# Shaping a small binder for S-adenosylmethionine decarboxylase

Our target is an archaeal S-adenosylmethionine decarboxylase proenzyme, the precursor of an enzyme of polyamine synthesis. The site lies mostly on beta strands and takes in a few loop residues, mixing hydrophobic side chains with serines, histidines and acidic groups.

Target sequence: MGIHIIAEFRGVDPSKISRVEVLRPILDSIVAKSGLHVVSSSFHQFQPYGVSAIYLLSESHFSVHTWPEYRYMALDIFTCGDDEPALKAFQLLLEEFKPEAVEKRIIRRDIFVGEN

We start from this helical minibinder of 64 residues: GSDYAEFFIKLVAEFANAPGMLELAEHMLRRYASREDKREALEFFERNPEIPEEYAEIVRRLLN

Modelled complex:
Amino acid sequence: MGIHIIAEFRGVDPSKISRVEVLRPILDSIVAKSGLHVVSSSFHQFQPYGVSAIYLLSESHFSVHTWPEYRYMALDIFTCGDDEPALKAFQLLLEEFKPEAVEKRIIRRDIFVGEN
Amino acid sequence: GSDYAEFFIKLVAEFANAPGMLELAEHMLRRYASREDKREALEFFERNPEIPEEYAEIVRRLLN
């Protein structure tokens, strides 16, 4: 059972999201502060710009895909169990990237009715 | 092929047996992969039987 935060950030500083060497330390810090338990991560540098980042978590994931030419990043935070790390990660992403516009959808995955 | 398909394929090849990877793969395919990315991924999975068949099954379902 878990929570899936699907979000789009628009109007993000392209210099923060163009290159792996800039984006990776930012995301590593956010993940560490959020309490997400990372099994591994994978980053890909697109040419001429843009990054896809995948953090594999224990039976879950956190992903970021960027299009700096559109000042845009797409986010997925899927966690099992406690919702708090996903919500914290999302808050930290907002604080770091300061998007001009945000679209967010939160989906619960197959949770028993009446779970506290 | 597309750079996204190549990234997706490499990720699956490396982590195919990791818990949650099937769910992640389906989500990536649905949200980020073009139809062409899906076709490229399917061709790779069909040529590489060491990758669990479930990945090809997901792609086939999404291409229908």
């Amino acid at each position: 059972m878990g929570i899936h935060i699907i979000a789009e950030f628009r109007g993000v500083d392209p210099s923060k999201i163009s290159r792996v060497e800039v984006l990776r330390p930012i995301l590593d810090s956010i993940v560490a502060k959020s309490g997400l338990h990372v099994v591994s991560s994978s980053f890909h540098q697109f040419q001429p710009y843009g990054v896809s980042a995948i953090y594999l978590l224990s039976e879950s994931h956190f992903s970021v895909h960027t299009w700096p030419e559109y000042r845009y990043m797409a986010l997925d935070i899927f966690t099992c169990g406690d919702d708090e790390p996903a919500l914290k990660a999302f808050q930290l992403l907002l604080e770091e990237f300061k998007p001009e516009a945000v679209e967010k959808r939160i989906i619960r995955r197959d949770i028993f009715v009446g779970e506290n | 092929g597309s750079d996204y398909a190549e990234f997706f394929i490499k990720l699956v090849a490396e982590f195919a047996n990791a818990p949650g990877m099937l769910e992640l793969a389906e989500h990536m395919l649905r949200r980020y992969a073009s139809r062409e990315d899906k076709r490229e991924a399917l061709e790779f999975f069909e040529r590489n039987p060491e990758i669990p068949e479930e990945y090809a099954e997901i792609v086939r379902r999404l291409l229908n």

All structures and binding effects here come from computation, and none has been measured. The starting design has no reliably predicted position on the target. Each variant is made from the best binder so far, called the reference, and compared with it. Mutations are always in the binder.

## 1. Position 31

We begin in helix 2, with phenylalanine in place of Arg31. Would this variant bind less well than the reference? Yes, it is predicted to. Trading a charge for an aromatic ring leaves the binder's placement uncertain, so no contacts explain the decline.

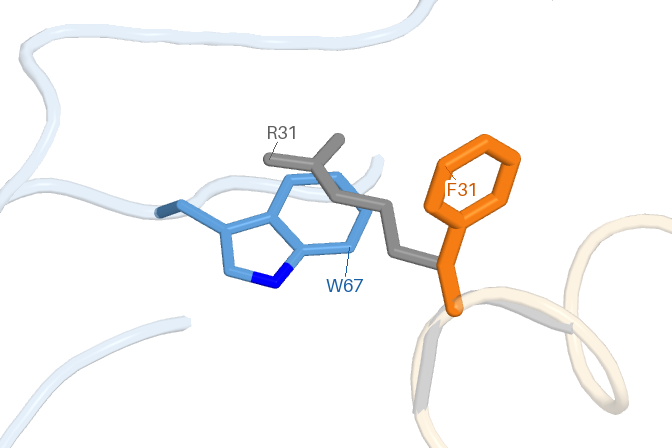
Phenylalanine (orange) in place of Arg31 (gray) with target Trp67 (blue), the old binder overlaid on the new pose. In every panel, a dashed line is a polar contact in that particular model; the text counts only contacts that most of the models share.

## 2. Position 19

What is your verdict on arginine in place of Pro19, in a loop: help, hindrance or neither? A predicted hindrance. Proline restricts the backbone, so removing it may loosen the loop, but without a dependable complex that is conjecture.

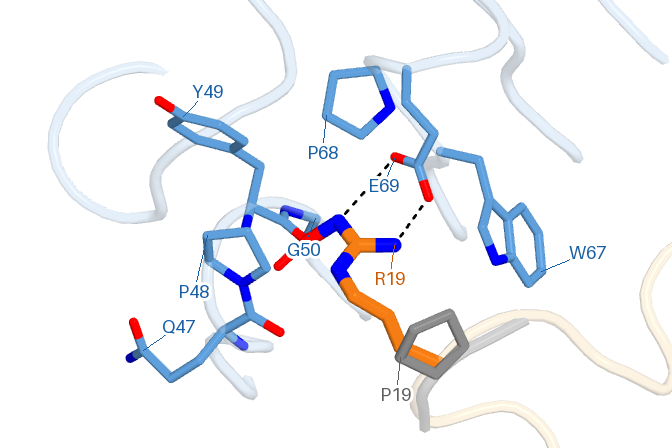
Arginine in place of Pro19 with target Gln47, Tyr49, Trp67 and Glu69, the old binder overlaid on the new pose.

## 3. Positions 4 and 27

Take phenylalanine in place of Tyr4 in helix 1 and glutamate in place of His27 in helix 2. Is this a weaker or stronger partner? Weaker, the prediction suggests. A hydroxyl goes and a negative charge arrives, but with no settled binding geometry we cannot say which matters.

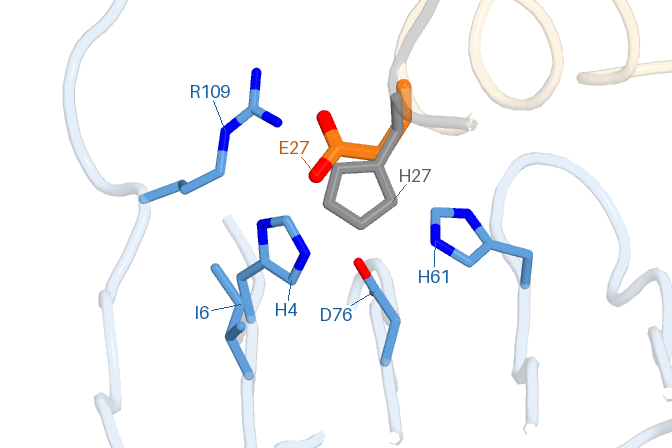
Glutamate in place of His27, with target His4, His61, Asp76 and Arg109.

## 4. Positions 7 and 23

Would binding suffer with leucine in place of Phe7 in helix 1 and glutamine in place of Glu23 in helix 2? Yes, as modelled. The binder gives up a ring and a charge, and its position remains too uncertain to reveal a cause.

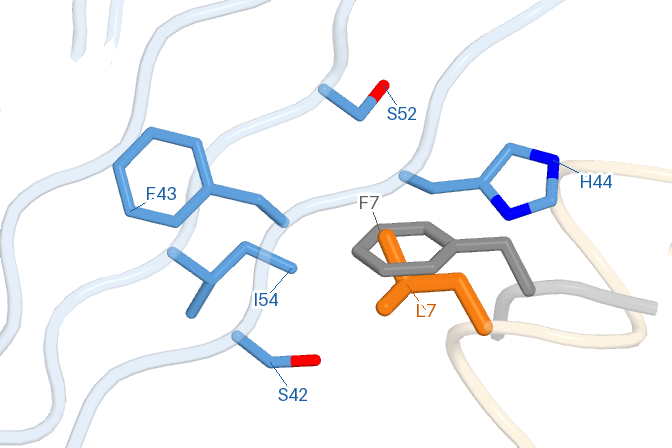
Leucine in place of Phe7, with target Ser42, His44 and Ile54.

## 5. Positions 24 and 27

How would you judge asparagine in place of both Leu24 and His27, in helix 2? It hinders predicted binding. Asparagine generally suits helices poorly, which may contribute, although there are no trustworthy contacts to consult.

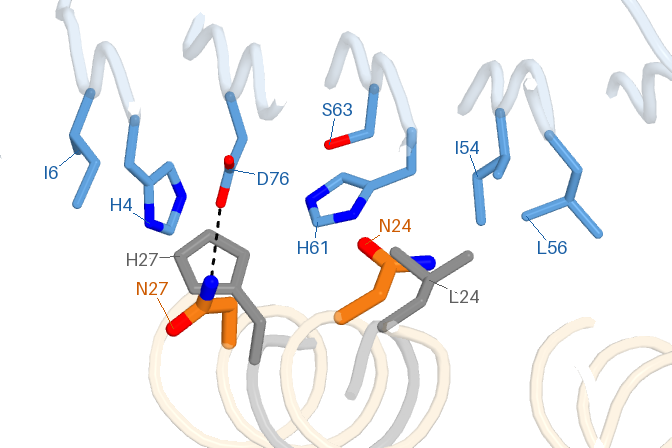
Asparagines in place of Leu24 and His27, with target Ile54, Leu56, His61 and Asp76.

## 6. Positions 24 and 31

Now helix 2 has glutamate in place of Leu24 and leucine in place of Arg31. Weaker or stronger? Weaker, by the calculation. The pair moves a hydrophobic side chain along the helix and makes the binder more negative, but no clear interface emerges to explain the result.

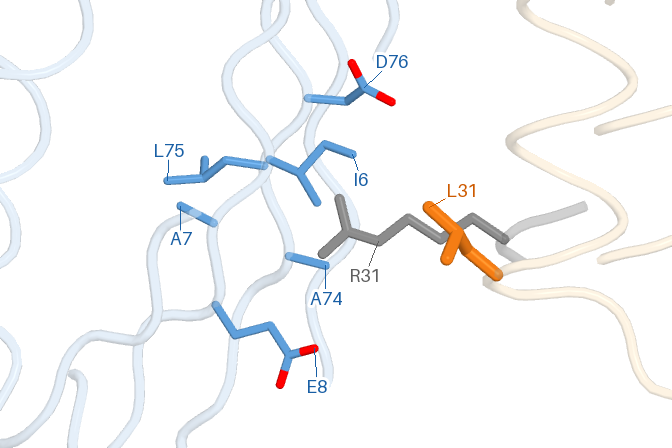
Leucine in place of Arg31, with target Ile6, Glu8 and Asp76.

## 7. Positions 24 and 27

Would the binder do less well with threonine in place of Leu24 and glutamate in place of His27? Yes, predicted binding falls, and the starting design remains the reference. Threonine branches close to the backbone and may unsettle helix 2, though the unresolved complex cannot confirm this.

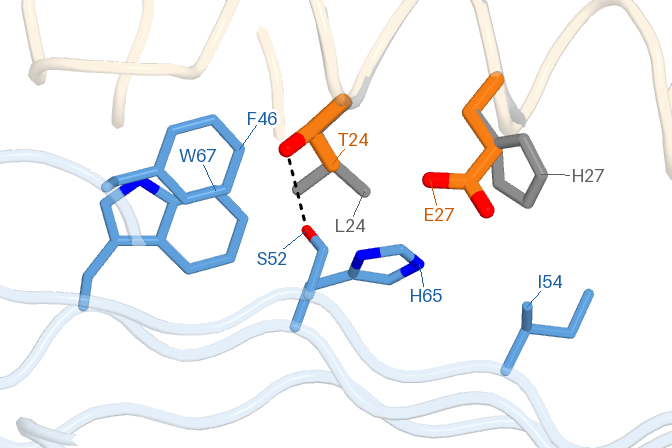
Threonine in place of Leu24 and glutamate in place of His27 with target Phe46, Ile54 and His65, the old binder overlaid on the new pose.

## 8. Positions 3 and 15

In helix 1, consider glutamate in place of Asp3 and tyrosine in place of Phe15. Help, hindrance or neither? A predicted help, and both mutations pass into the new reference.

The binder now takes up a credible position. Its Glu3 rests against target Phe46, while its Tyr15 lies on target Leu56 and Ser40, hydrogen bonding to the serine. The longer reach of glutamate or the added hydroxyl could help seat the helix, but we cannot divide the credit.

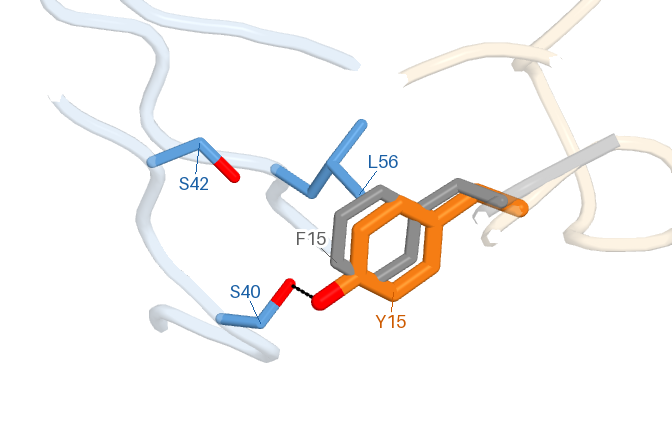
Tyrosine in place of Phe15, with target Ser40, Ser42 and Leu56.

## 9. Positions 24 and 32

Next come alanine in place of Leu24 and phenylalanine in place of Tyr32, both in helix 2. The leucine touches target His61. The tyrosine lies against target His65, Trp67 and Ala74 and hydrogen bonds to Asp76. Is the variant a weaker or stronger partner?

Weaker, it appears from the model, and its placement becomes uncertain. Less hydrophobic bulk, the missing hydroxyl or both could be responsible.

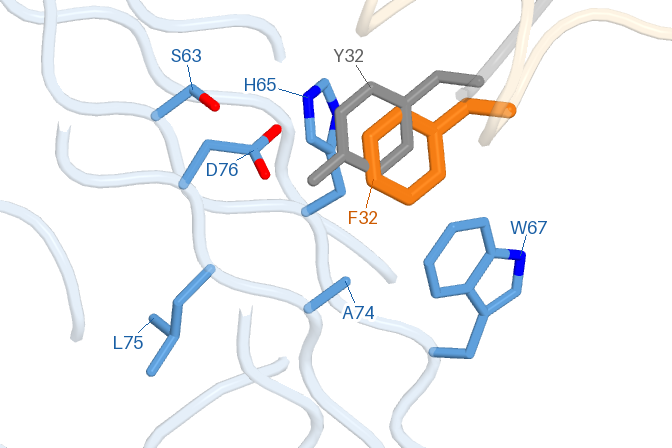
Phenylalanine in place of Tyr32, with target His65, Trp67, Ala74 and Asp76.

## 10. Position 28

Put glutamine in place of Met28, which reaches from helix 2 to target Ile54. Would this bind less well? No, about as well in the prediction, so the reference stands.

Glutamine keeps the Ile54 contact and adds hydrogen bonds to target Ser63 and His65, while binder Tyr4 loses its own bond to that histidine. The gains and losses may roughly cancel.

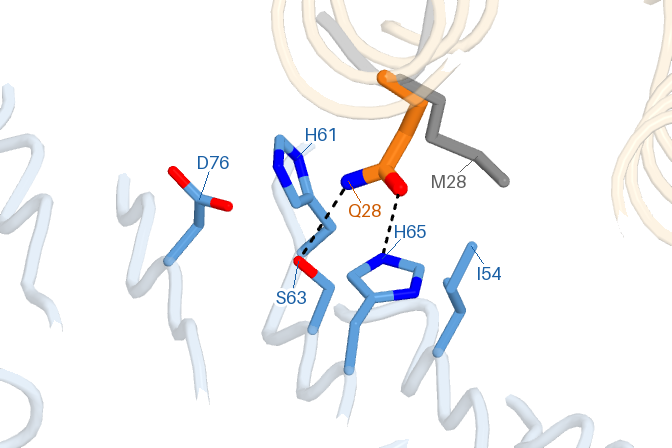
Glutamine in place of Met28, with target Ile54, Ser63 and His65.

## 11. Positions 7 and 28

This variant has tyrosine in place of Phe7 and leucine in place of Met28. Both old residues touch target Ile54, and the phenylalanine also meets Ser42, His44 and Ser52. Your verdict?

A hindrance to computed binding. Leucine still touches Ile54. Tyrosine hydrogen bonds to the backbone of target Ser42 but no longer packs against that residue or Ile54. Perhaps the hydroxyl displaces a well-seated ring, though the leucine may also cost something.

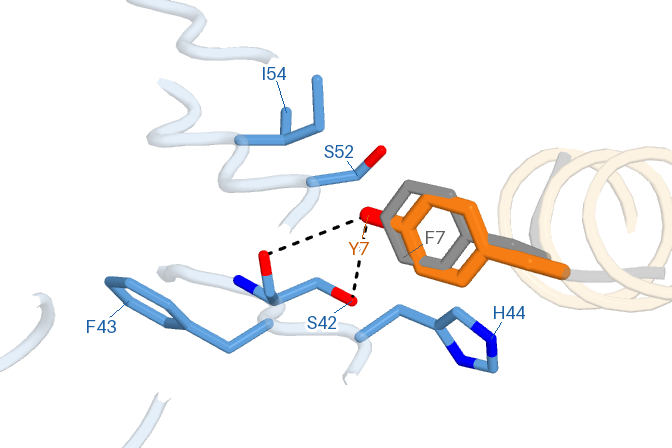
Tyrosine in place of Phe7, with target Ser42, His44, Ser52 and Ile54.

## 12. Position 11

Try tyrosine in place of Leu11, a helix 1 residue resting on target Ile54. Does that make a weaker or stronger partner? Weaker, the calculation indicates, with no dependable bound arrangement. The larger ring may be hard to accommodate in this particular reference.

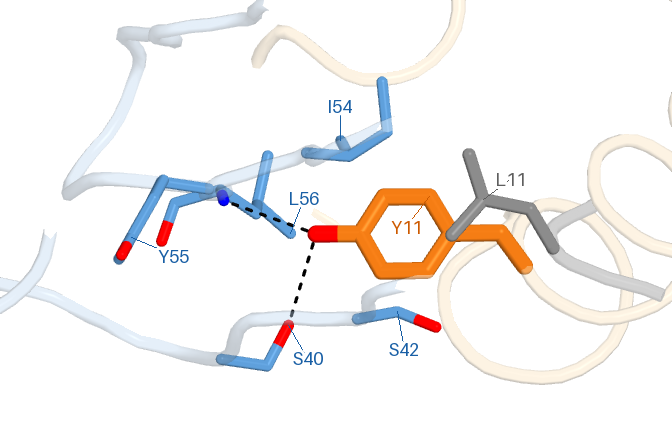
Tyrosine in place of Leu11, with target Ser40, Ile54 and Leu56.

## 13. Positions 4 and 31

Here we have methionine in place of Tyr4 and histidine in place of Arg31. The tyrosine touches target Phe46 and hydrogen bonds to His65. The arginine forms salt bridges with target Glu8 and Asp76 and bonds to the backbone of Ala7 and Leu75. Would binding weaken?

Yes, it is predicted to weaken greatly, and the binder loses its defined position. Histidine is shorter than arginine and mostly uncharged, while methionine lacks tyrosine's ring and hydroxyl, so either mutation could remove an anchor.

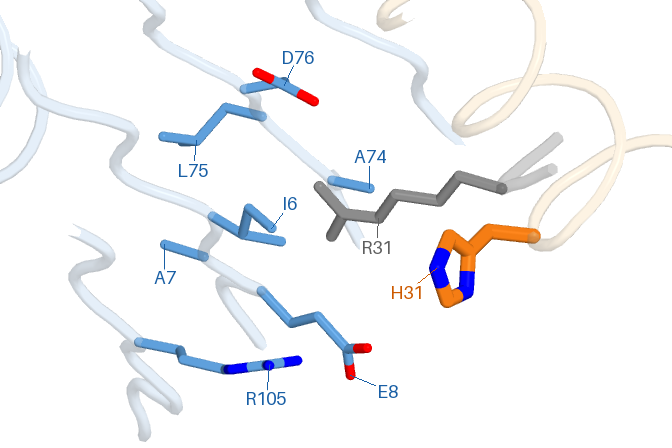
Histidine in place of Arg31, with target Ala7, Glu8, Leu75 and Asp76.

## 14. Positions 27 and 28

Consider serine in place of His27 with glutamine in place of Met28. The histidine touches target His4 and Asp76, hydrogen bonding to the latter, and the methionine touches Ile54. Help, hindrance or neither?

A large predicted help, and this becomes the reference. Serine keeps the bond to Asp76, and glutamine again touches Ile54 and bonds to target Ser63 and His65. Binder Phe7 gains contact with target Phe43, and binder Met21 with target Leu56. Meanwhile, binder Tyr4, Tyr15 and Arg31 lose hydrogen bonds to target His65, Ser40 and the Ala7 backbone, respectively.

Since glutamine alone made little difference, serine appears decisive, whether by itself or in partnership. Its smaller size may let the helices settle more snugly.

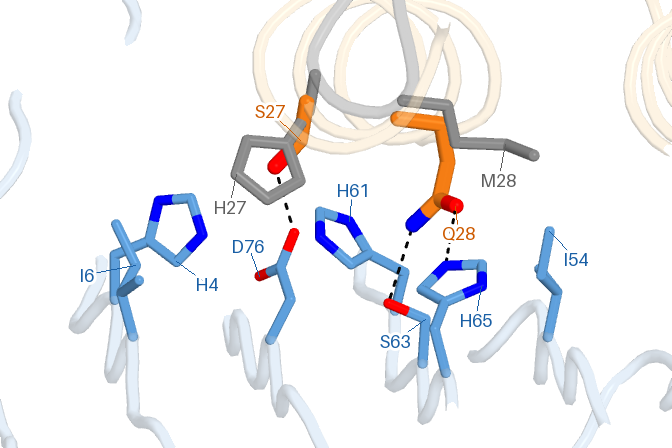
Serine in place of His27 and glutamine in place of Met28, with target Ile54, Ser63, His65 and Asp76.

## 15. Positions 3 and 7

Now take phenylalanine in place of Glu3 and serine in place of Phe7. The glutamate bonds to target His44 and touches Phe46, while the old ring sits among target Ser42, Phe43, His44, Ser52 and Ile54. A weaker or stronger partner?

Far weaker, as computed, with no reliable placement. Serine probably cannot fill the space the ring leaves, and losing glutamate's hydrogen bond may add to the damage.

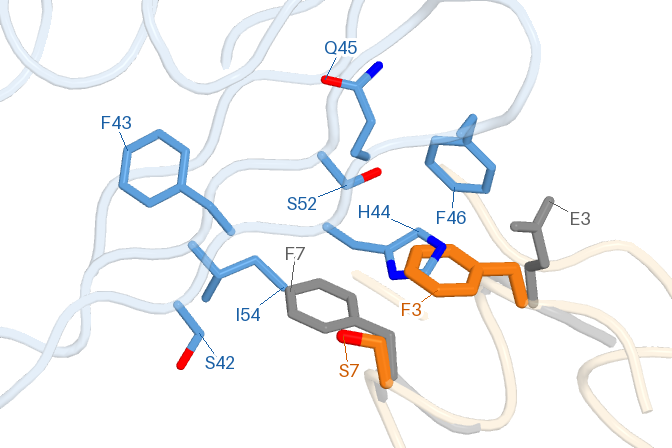
Phenylalanine in place of Glu3 and serine in place of Phe7 with target His44, Phe46 and Ile54, the variant overlaid on the earlier pose.

## 16. Positions 7 and 23

Suppose we have glutamine in place of Phe7, in that same patch, and leucine in place of Glu23, which touches target Phe78. Would this bind less well?

Yes, much less well in the model, which no longer places the binder with confidence. A flexible amide is plausibly a poor substitute for a broad hydrophobic ring, but this pair alone cannot assign the blame.

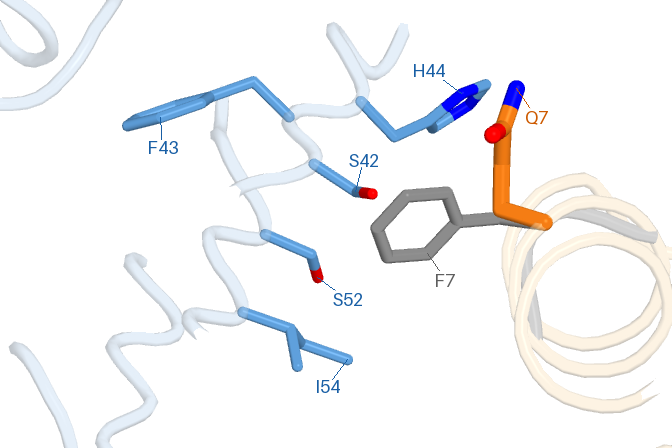
Glutamine in place of Phe7 with target Phe43, His44 and Ile54, the variant overlaid on the earlier pose.

## 17. Position 23

What would you say to leucine in place of Glu23 alone, beside target Phe78: help or hindrance? Neither, really, for predicted binding, and the reference keeps glutamate.

Leucine touches target His61 and Arg109 as well as Phe78, without evident benefit. Its neutrality points to the mutation of Phe7 as the main trouble in the previous variant.

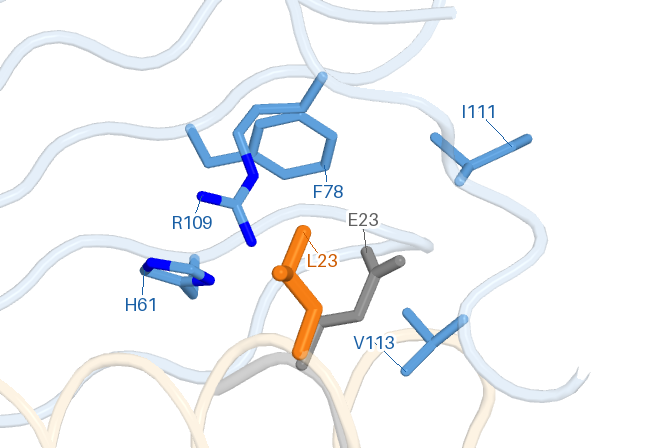
Leucine in place of Glu23, with target His61, Phe78 and Arg109.

## 18. Position 11

We return to tyrosine in place of Leu11, which still rests on target Ile54. Is the variant weaker or stronger? Stronger, the prediction suggests, and tyrosine joins the reference.

The ring lies against target Ser42, Ile54 and Leu56, and the residue hydrogen bonds to the Ser40 side chain and the backbone of Ser40 and Leu56. The same mutation hurt before the binder had Ser27 and Gln28, so those changes presumably allow a seating in which both ring and hydroxyl find partners.

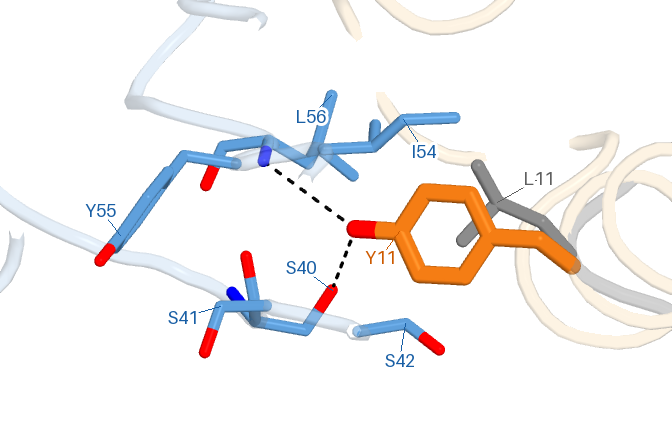
Tyrosine in place of Leu11, with target Ser40, Ser42, Ile54 and Leu56.

## 19. Positions 15 and 59

Take histidine in place of Tyr15, which touches target Ser40 and Leu56, and alanine in place of Val59, a helix 4 residue with no lasting target contact. Your verdict?

A help to modelled binding, and both are kept. Histidine preserves the packing and hydrogen bonds to Ser40, while binder Tyr11 gives up its bond to that side chain. The smaller ring may fit better beside Tyr11. Alanine makes no steady contact either, but it could act through the binder's fold, so neither mutation earns sole credit.

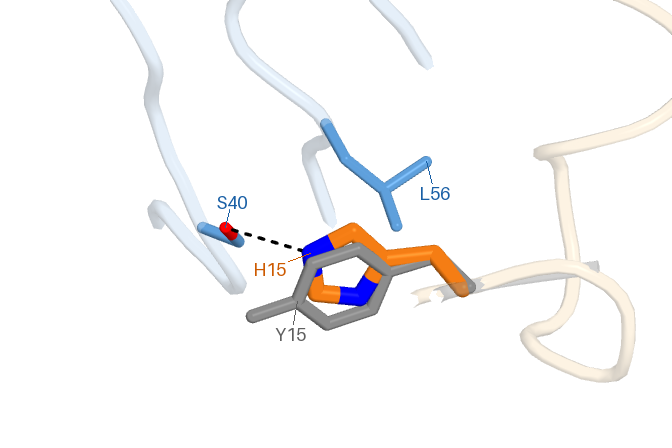
Histidine in place of Tyr15, with target Ser40 and Leu56.

## What the target asks of a binder

Variant 19 is the best overall, with a confidently modelled interface and far better predicted binding than the start. It carries forward Glu3, Tyr11, His15, Ser27, Gln28 and Ala59.

Final sequence: GSEYAEFFIKYVAEHANAPGMLELAESQLRRYASREDKREALEFFERNPEIPEEYAEIARRLLN

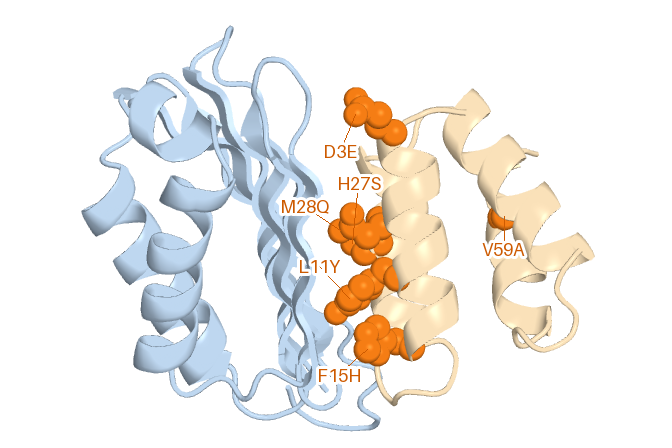
The final complex, with the target pale blue, the binder pale orange and side chains that differ from the start as orange spheres.

On binder helix 1, the predictions favor a row of rings. Tyr4 meets target Phe46 and His65, Phe7 covers the patch around target His44 and Ile54, and Tyr11 and His15 combine packing with hydrogen bonding around target Ser40 and Leu56. Binder Glu3 adds a polar link to target His44.

On helix 2, they favor a small hydrogen-bonding residue at 27, facing target Asp76, together with an amide at 28 that reaches target Ser63 and His65. Around this pair, the binder's hydrophobic Met21 and Leu24 cover target Leu56, its long Arg31 ends up against target Ile6, and its Tyr32 touches target His65 and bonds to the Leu75 backbone.

The predictions argue most clearly against a polar substitute for Phe7. Variants replacing binder Pro19 or Arg31 also fare worse, as do those replacing Tyr4, Leu24 or Tyr32, though these last three change only alongside other mutations. Extra contacts alone do not ensure better predicted binding, and tyrosine at 11 is favored only once Ser27 and Gln28 are in place.